Mutations in a nanobody designed against a bacterial winged helix-turn-helix protein

The target is a bacterial winged helix-turn-helix domain-containing protein, or possibly one domain of it: MYLDYNNRIAFHKNRKINLTVKEFDILFFLASYPGQVFTHRQIYETVWGKEYFCDEGNVTAHIGHIRKKIELDPRNPVFIQTVRGIGYKFAKK

The starting nanobody, numbered sequentially rather than by an antibody scheme, is: QVQLQESGGGLVQPGGSLRLSCAASGRTISDYDVSWFRQAPGKEREFVAVARRGGRRSFYADSVQGRFTVSRDDAKNTVYLQMNSLKPEDTAVYYCAIPKREIEAGNNAYWGQGTQVTVSA

Co-folded model of the target and the binder:
């Protein structure tokens, strides 16, 4: 997986991944710190740039959309992993 | 290339305060979010706070909210972590980090060497 922040480009297995603005920002944020768990609030506030308030579904929906684009099987993700009741992390290699 | 150096750690009693510094070299930090992480022995590294670029709102882990404050001085290429009302649970090595602009497998951020903070009676 390759991400270029300045050009907002994502590649996986030499194929360009077409991500929305928010999808790219979430993926890049998580992938910057592999293995680090971030809560829904931390992801939301970093990516949306505003105070988190009752918007858990928004982050979850975006993660689902990203998984459909980058995971071989979105039901068994290997890149973006759910940490039960807490949030998400990008997998370590 | 970015090099990061933390300083300001030490031994402090519960309820005390410390101010950590993260000095960057090799590149200006004005276009980067600078994050603080900490790692206690035998535990996984955890996020502490982020000093966001461009005057954007800073964010904190729940465990430090209201006690810790980040600030940045882009002219000095330095980020600070003011730690107040310190507790034994805050004992850890504190690291600052900056994301790389290109992410590939492996090392996706620049990390400092860390500074030890010990809070004990």
């Amino acid at each position: 997986m390759y991400l270029d922040y300045n050009n907002r480009i994502a590649f996986h297995k030499n194929r360009k991944i077409n991500l929305t603005v928010k999808e790219f920002d979430i993926l890049f944020f998580l992938a910057s710190y592999p293995g680090q768990v971030f809560t829904h609030r931390q992801i939301y506030e970093t990516v949306w740039g505003k105070e988190y308030f009752c918007d858990e579904g928004n982050v979850t929906a975006h993660i689902g959309h990203i998984r459909k684009k980058i995971e071989l099987d979105p039901r068994n993700p290997v890149f973006i992993q759910t940490v039960r009741g807490i949030g998400y992390k990008f997998a370590k290699k | 290339q970015v090099q990061l150096q933390e300083s300001g750690g030490g031994l402090v009693q519960p309820g005390g305060s410390l101010r950590l510094s993260c000095a960057a070299s090799g590149r200006t930090i004005s276009d980067y979010d600078v994050s603080w992480f900490r790692q206690a022995p035998g535990k996984e590294r955890e996020f502490v706070a982020v000093a966001r670029r461009g005057g954007r709102r800073s964010f904190y882990a729940d465990s430090v909210q209201g006690r810790f404050t980040v600030s940045r001085d882009d002219a000095k290429n330095t980020v600070y972590l003011q730690m107040n009302s310190l507790k034994p649970e805050d004992t850890a090595v504190y690291y600052c980090a900056i994301p790389k602009r290109e992410i590939e497998a492996g090392n996706n951020a620049y990390w400092g060497q860390g500074t030890q903070v010990t809070v004990s009676a």

Every structure and binding effect described here is a computer prediction, not a measurement.

Under p.Arg57Lys + p.Arg101Asp, predicted binding to the target is essentially unaffected. In CDR2, Lys57 trades the arginine's salt bridge to target Glu45 for one to target Glu51. In CDR3, Asp101 stops packing against target Tyr5 but keeps the main-chain hydrogen bond to it. These substitute and surviving contacts may explain the tolerance. The starting design remains the parent sequence.

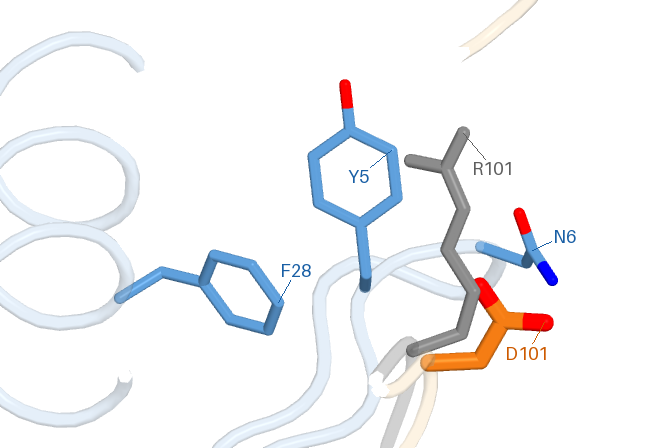
Close-up of p.Arg101Asp, with the old side chain gray, the new one orange, and target Tyr5, Asn6 and Phe28 blue. In every panel, a dashed line is a polar contact in that particular model; the discussion ignores those that don't recur across predictions.

Carrying p.Arg53Asp + p.Ala109Val, the nanobody is predicted to bind far less readily. Asp53 in CDR2 loses the arginine's hydrogen bond to target Tyr5 and finds no lasting replacement. Val109 in CDR3 still lies against target Tyr33, which gains a hydrogen bond from binder Ser35. Either the lost bond or the added bulk could be responsible, and neither mutation is kept.

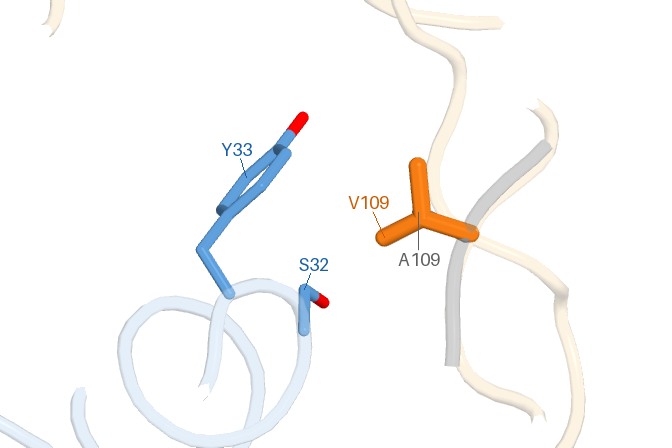
The p.Ala109Val site with target Ser32 and Tyr33.

When p.Phe59Leu + p.Pro99Trp + p.Arg101Leu + p.Ala105Gly is modeled, the complex is greatly destabilized. In the parent sequence, binder Phe59 meets target Glu45, Pro99 meets target Ser32 and Tyr33, Arg101 meets target Tyr5, and Ala105 meets target Lys93. The variant cannot be placed reliably, so its contacts are unknown. Tryptophan may be too large for the proline's space, but that is conjecture.

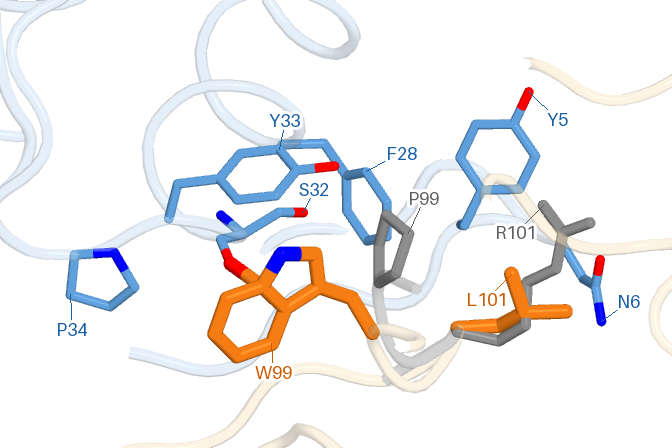
The p.Pro99Trp + p.Arg101Leu sites with target Tyr5, Phe28, Ser32 and Tyr33.

With p.Arg57Tyr + p.Arg101Val, the modeled association seems to deteriorate. Tyr57 rests against target Glu51 but cannot form a salt bridge, while Val101 keeps only the main-chain bond to target Tyr5. Aspartate at 101 gives up the same packing without evident cost when paired with Lys57, so the loss of positive charge at 57 is the likelier cause.

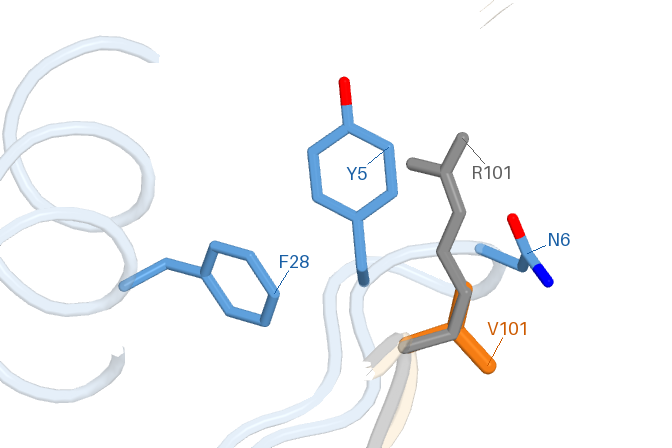
Close-up of p.Arg101Val with target Tyr5, Asn6 and Phe28.

On this prediction, p.Glu104Tyr would make binding stronger. The CDR3 glutamate only grazes target Met1 and Tyr2, whereas tyrosine packs against Tyr2, plausibly because one aromatic ring offers the other a broad, less polar surface. Elsewhere, framework Arg45 gains hydrogen bonds to target Gln36, binder Phe59 reaches target Lys50, and binder Ala105 leaves target Lys93. This variant becomes the parent sequence.

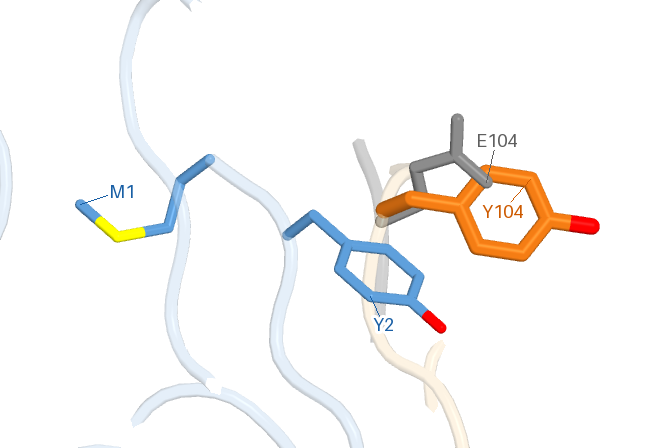
The p.Glu104Tyr site with target Met1 and Tyr2.

Under p.Phe59Val + p.Pro99Arg + p.Arg101Tyr + p.Asn108Gln, computed binding is much worse. Val59 still touches target Glu45 but falls short of Gly49 and Lys50. Gln108 loses the asparagine's hydrogen bond to the backbone of target Ala31, and binder Arg45 releases target Gln36. Arg99 exchanges target Tyr33 for Phe28, and Tyr101 adds contact with target Asn6, apparently without making up for the losses. No single mutation can be blamed.

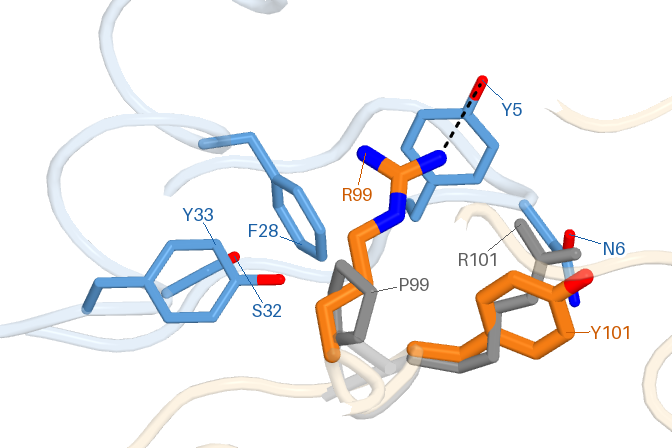
Close-up of p.Pro99Arg + p.Arg101Tyr with target Tyr5, Asn6, Phe28, Ser32 and Tyr33.

Given p.Ala105Phe, the nanobody is expected to bind less readily. Alanine has no persistent contact in this parent sequence, and phenylalanine reaches only target Lys93. Meanwhile, binder Arg45 loses its bonds to target Gln36, and binder Phe59 loses target Lys50. In this setting the ring may be accommodated at the expense of the fit elsewhere, and it is not retained.

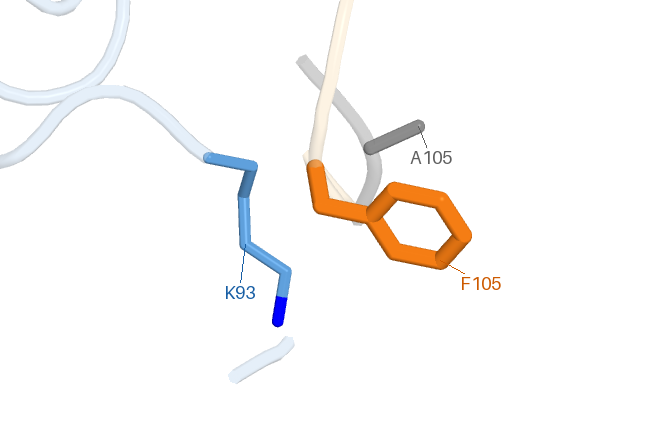
The p.Ala105Phe site with target Lys93.

When p.Ser35Met + p.Arg57Lys is modeled, the complex is stabilized. Ser35 in CDR1 hardly reaches target Tyr33, but methionine lies against target Phe29, Tyr33 and Phe38, an aromatic cluster well suited to a flexible, nonpolar side chain. Lys57 preserves the salt bridge that arginine makes to target Glu51 in the parent sequence. The new packing points to Met35 as the main contributor, although it is not tested alone. Both mutations are carried forward.

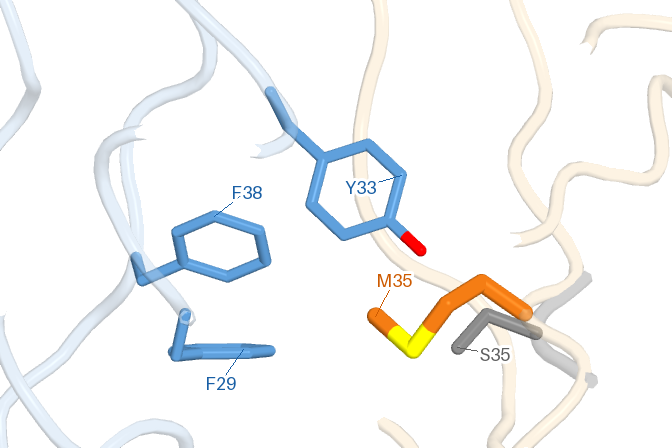
Close-up of p.Ser35Met with target Phe29, Tyr33 and Phe38.

With p.Glu102Arg, the predicted association seems to hold. Binder Glu102 hydrogen-bonds to target Tyr2 but sits near the like charge of target Asp4. Arginine gives up that bond, forms a salt bridge to Asp4 and keeps the packing on Tyr2. The gain and loss may cancel, or neither may matter much. The parent sequence keeps glutamate.

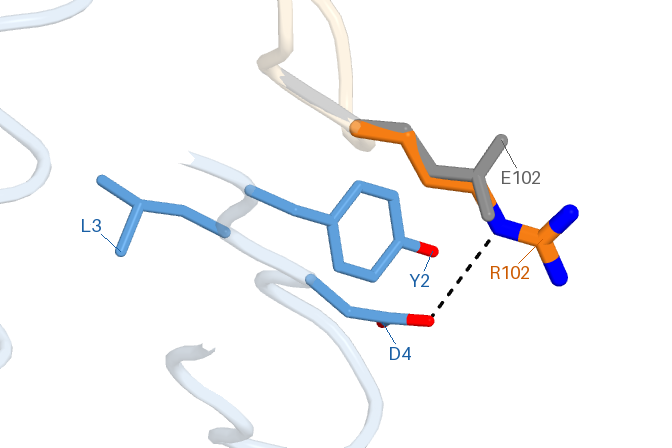
The p.Glu102Arg site with target Tyr2, Leu3 and Asp4.

On this prediction, p.Pro99Ala + p.Ile103Leu + p.Ala105Phe + p.Asn107Glu would strengthen binding. Phe105 now spreads across target Phe79, Phe90, Ala91, Lys92 and Lys93, where alanine only brushes target Met1. Leu103 preserves the isoleucine's main-chain bond to target Leu3 and its packing against target Leu3, Phe28, Ala31 and Ser32. Ala99 retains little of the proline's contact with target Phe28, and position 107 has no stable target partner before or after. Since p.Ala105Phe alone is unfavorable in an earlier parent sequence, context appears to matter. Removing the proline might let CDR3 settle differently, but no variant isolates that effect. All four mutations enter the parent sequence.

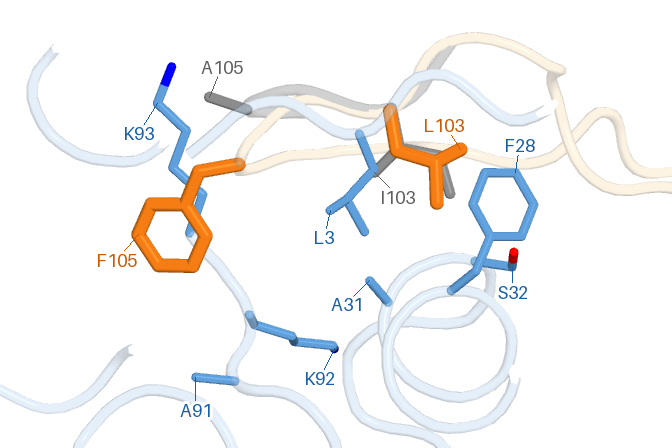
Close-up of p.Ile103Leu + p.Ala105Phe with target Leu3, Phe28, Ala31, Ser32 and Ala91 to Lys93.

Under p.Glu102Val, predicted binding is about the same. Valine stays against target Tyr2 while removing both the hydrogen bond to it and the like charge near target Asp4. Together with the arginine variant, this suggests that charge at binder position 102 counts for little. The mutation is not adopted.

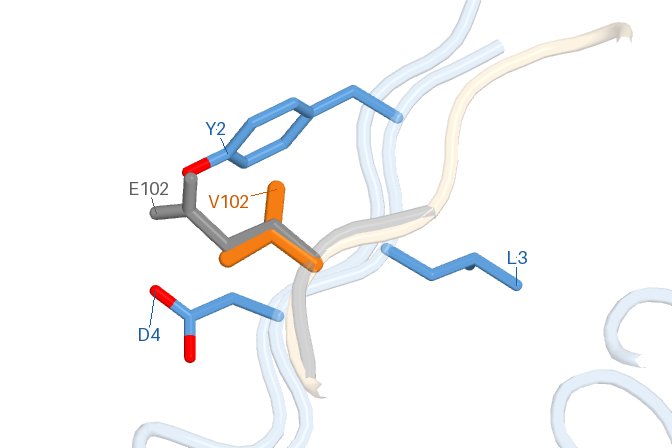
The p.Glu102Val site with target Tyr2, Leu3 and Asp4.

Bearing p.Arg52Asn + p.Phe59Val + p.Phe105Leu + p.Asn108Arg, the nanobody is predicted to bind less readily. Position 52 stays marginal to the interface, and Val59 exchanges target Gly49 and Lys50 for Gln42. Leu105 keeps target Phe79 and Phe90 and gains a main-chain bond to target Met1, but leaves the stretch from Ala91 to Lys93. Arg108 loses the bond to target Ala31, and binder Arg45 parts from target Gln36. The cost may be shared among these changes.

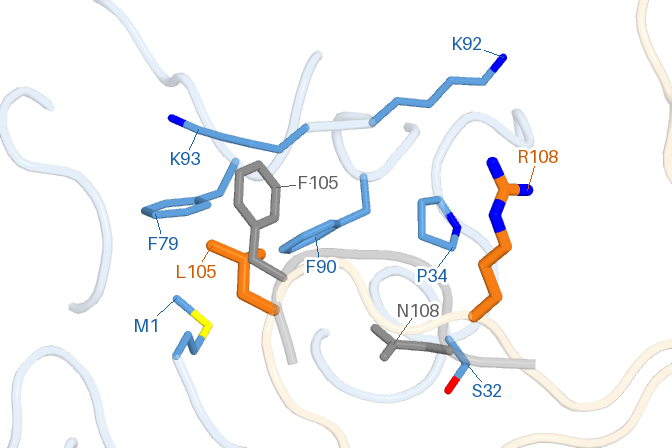
Close-up of p.Phe105Leu + p.Asn108Arg with target Met1, Ser32, Phe79, Phe90 and Lys93.

When p.Tyr104Gly is modeled, the stability of the complex is largely unaffected. Glycine gives up the packing against target Tyr2, and binder Phe105 loses target Phe90, Ala91 and Lys92. The contacts do not explain why this costs so little, and they caution against treating the tyrosine ring as essential. Tyr104 stays in the parent sequence.

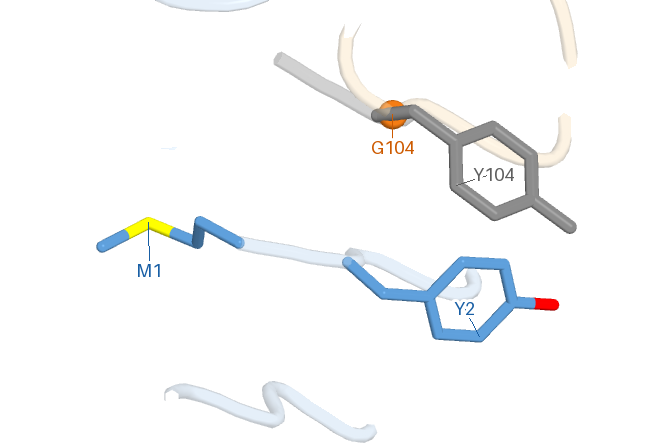
The p.Tyr104Gly site with target Met1 and Tyr2.

With p.Arg53Lys + p.Ile98Asn + p.Tyr104Ile + p.Ala109Leu, the computed association seems to deteriorate sharply. In the parent sequence, Arg53 bonds to target Tyr5, Tyr104 meets target Tyr2, and Ala109 sits against target Tyr33, which binder Ile98 only skims. No dependable arrangement emerges for the variant. Position 104 tolerates even glycine, so crowding at 109 is a more plausible suspect, though none of the mutations is cleared.

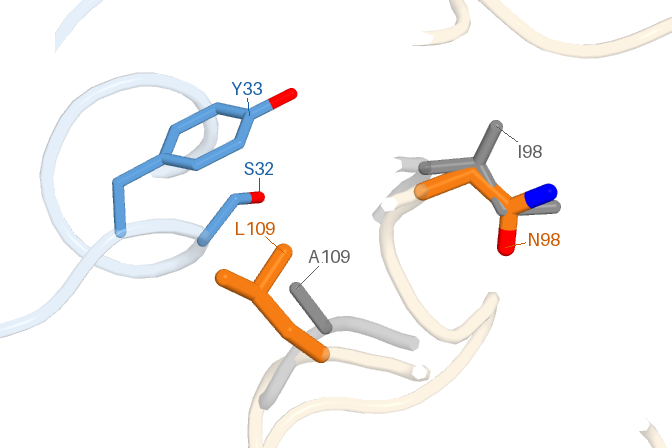
Close-up of p.Ile98Asn + p.Ala109Leu with target Ser32 and Tyr33.

On this prediction, p.Met35Ile + p.Arg101Phe + p.Leu103Arg + p.Tyr104Leu would make binding weaker. Ile35 no longer reaches target Phe38, and Phe101 loses the main-chain bond to target Tyr5. Arg103 moves to target Tyr2, while Leu104 takes over the main-chain bond to target Leu3 and the packing against Leu3 and Phe28. The loop appears to slip by one residue, perhaps to keep a nonpolar side chain on that patch and the charge off it.

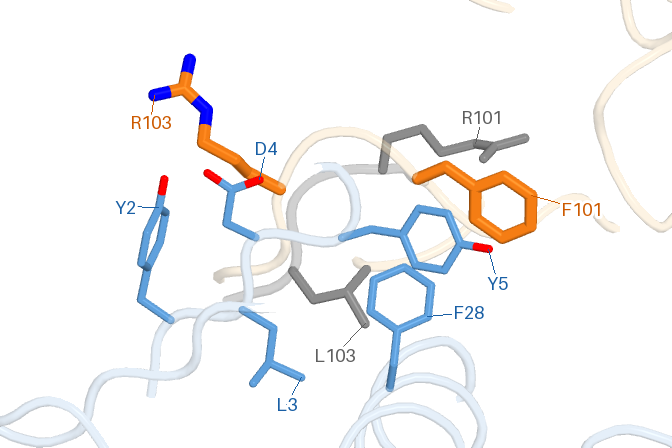
The p.Arg101Phe + p.Leu103Arg sites with target Tyr2 to Tyr5 and Phe28, the parent binder superimposed on the variant's pose.

Under p.Gly106Tyr + p.Ala109Trp, predicted binding is far worse. Gly106 originally makes only glancing contact with target Pro34 and Lys93, and Ala109 lies against target Tyr33. The variant's position on the target is too uncertain to assign contacts. Large rings in place of such small residues could crowd the interface or distort CDR3.

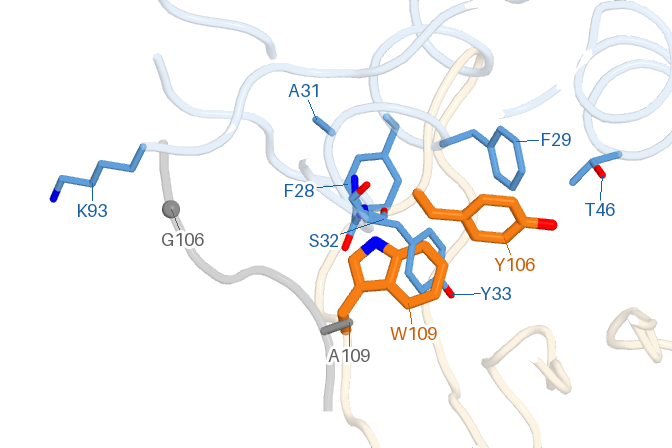
The p.Gly106Tyr + p.Ala109Trp sites with target Phe28, Phe29, Ser32, Tyr33 and Lys93, the variant superimposed on the parent's pose.

Carrying p.Glu102Tyr + p.Ala109Ile, the nanobody is expected to bind much less readily. No trustworthy complex shows what becomes of the contacts from Glu102 to target Tyr2 and from Ala109 to target Tyr33. Position 102 accepts arginine and valine, whereas every variant that enlarges Ala109 fares very poorly, making isoleucine the likelier cause.

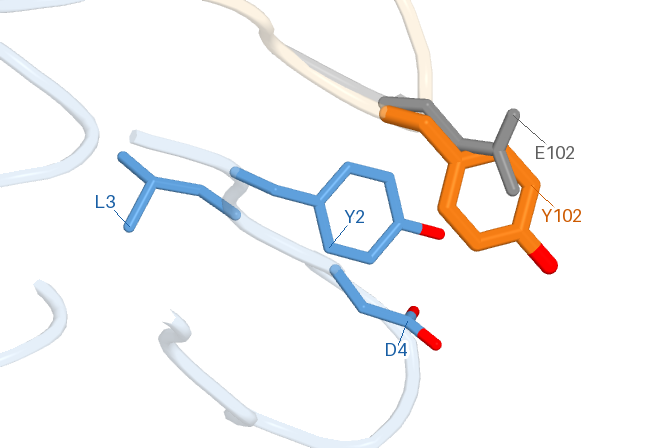
Close-up of p.Glu102Tyr with target Tyr2, Leu3 and Asp4.

With p.Leu103Pro + p.Phe105Ile, the modeled association seems to weaken. Proline has no backbone amide hydrogen to donate, and Pro103 loses the main-chain bond to target Leu3, lying instead against target Tyr2 and Asp4. The bonds from binder Arg53 and Arg101 to target Tyr5 and from binder Glu102 to target Tyr2 also vanish, suggesting disrupted pairing along the target strand. Ile105 holds none of the phenylalanine's contacts. The parent sequence stands.

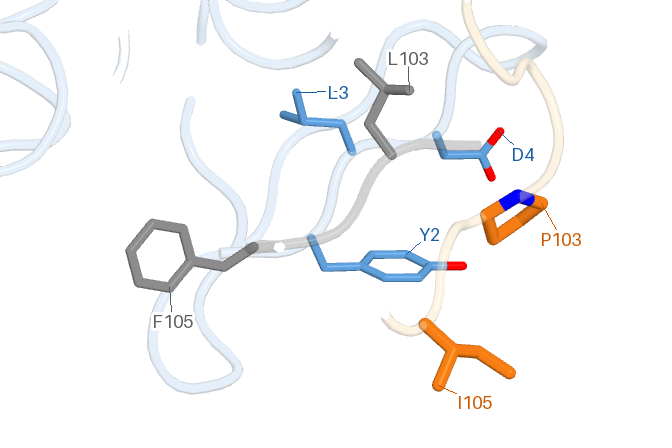
The p.Leu103Pro + p.Phe105Ile sites with target Tyr2, Leu3 and Asp4, the parent binder superimposed on the variant's pose.

The best design overall carries p.Ser35Met + p.Arg57Lys + p.Pro99Ala + p.Ile103Leu + p.Glu104Tyr + p.Ala105Phe + p.Asn107Glu. It is predicted to bind far better than the starting nanobody, with a confidently modeled interface. Its sequence is: QVQLQESGGGLVQPGGSLRLSCAASGRTISDYDVMWFRQAPGKEREFVAVARRGGRKSFYADSVQGRFTVSRDDAKNTVYLQMNSLKPEDTAVYYCAIAKRELYFGENAYWGQGTQVTVSA

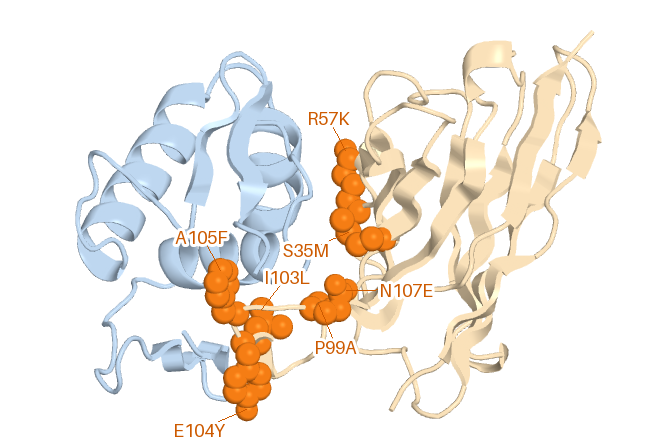
The whole final complex, with the target pale blue, the binder pale orange, and side chains that differ from the start as orange spheres.

For this target, the predictions favor a CDR3 that pairs with the N-terminal segment, through main-chain bonds from binder positions 101 and 103 to target Tyr5 and Leu3. Position 103 suits leucine or isoleucine, which also cover target Phe28, Ala31 and Ser32. Position 102 is permissive, and at 104 tyrosine improves on glutamate, although glycine serves about as well in the final background. Phenylalanine at 105 is favored only in a context where it reaches beyond target Lys93 toward Phe79.

The models also favor nonpolar cover for target Phe29, Tyr33 and Phe38, shared among binder Met35, Ala109 and framework Phe37, Phe47 and Trp111. Beside this, they prefer a positive side chain at 57 facing target Glu45 or Glu51, with Phe59 spanning target Glu45, Gly49 and Lys50. Polar links run from binder Arg45, Arg53, Asp62 and Asn108 to target Gln36, Tyr5, Arg41 and the Ala31 backbone, respectively.

The predictions argue most consistently against anything larger than alanine at 109. They also disfavor arginine or proline at 103, loss of the charge at 57, bulky residues at 99, and replacement of Arg53, Phe59 or Asn108. Each of these warnings is inferred from variants with several mutations, so the individual costs remain uncertain.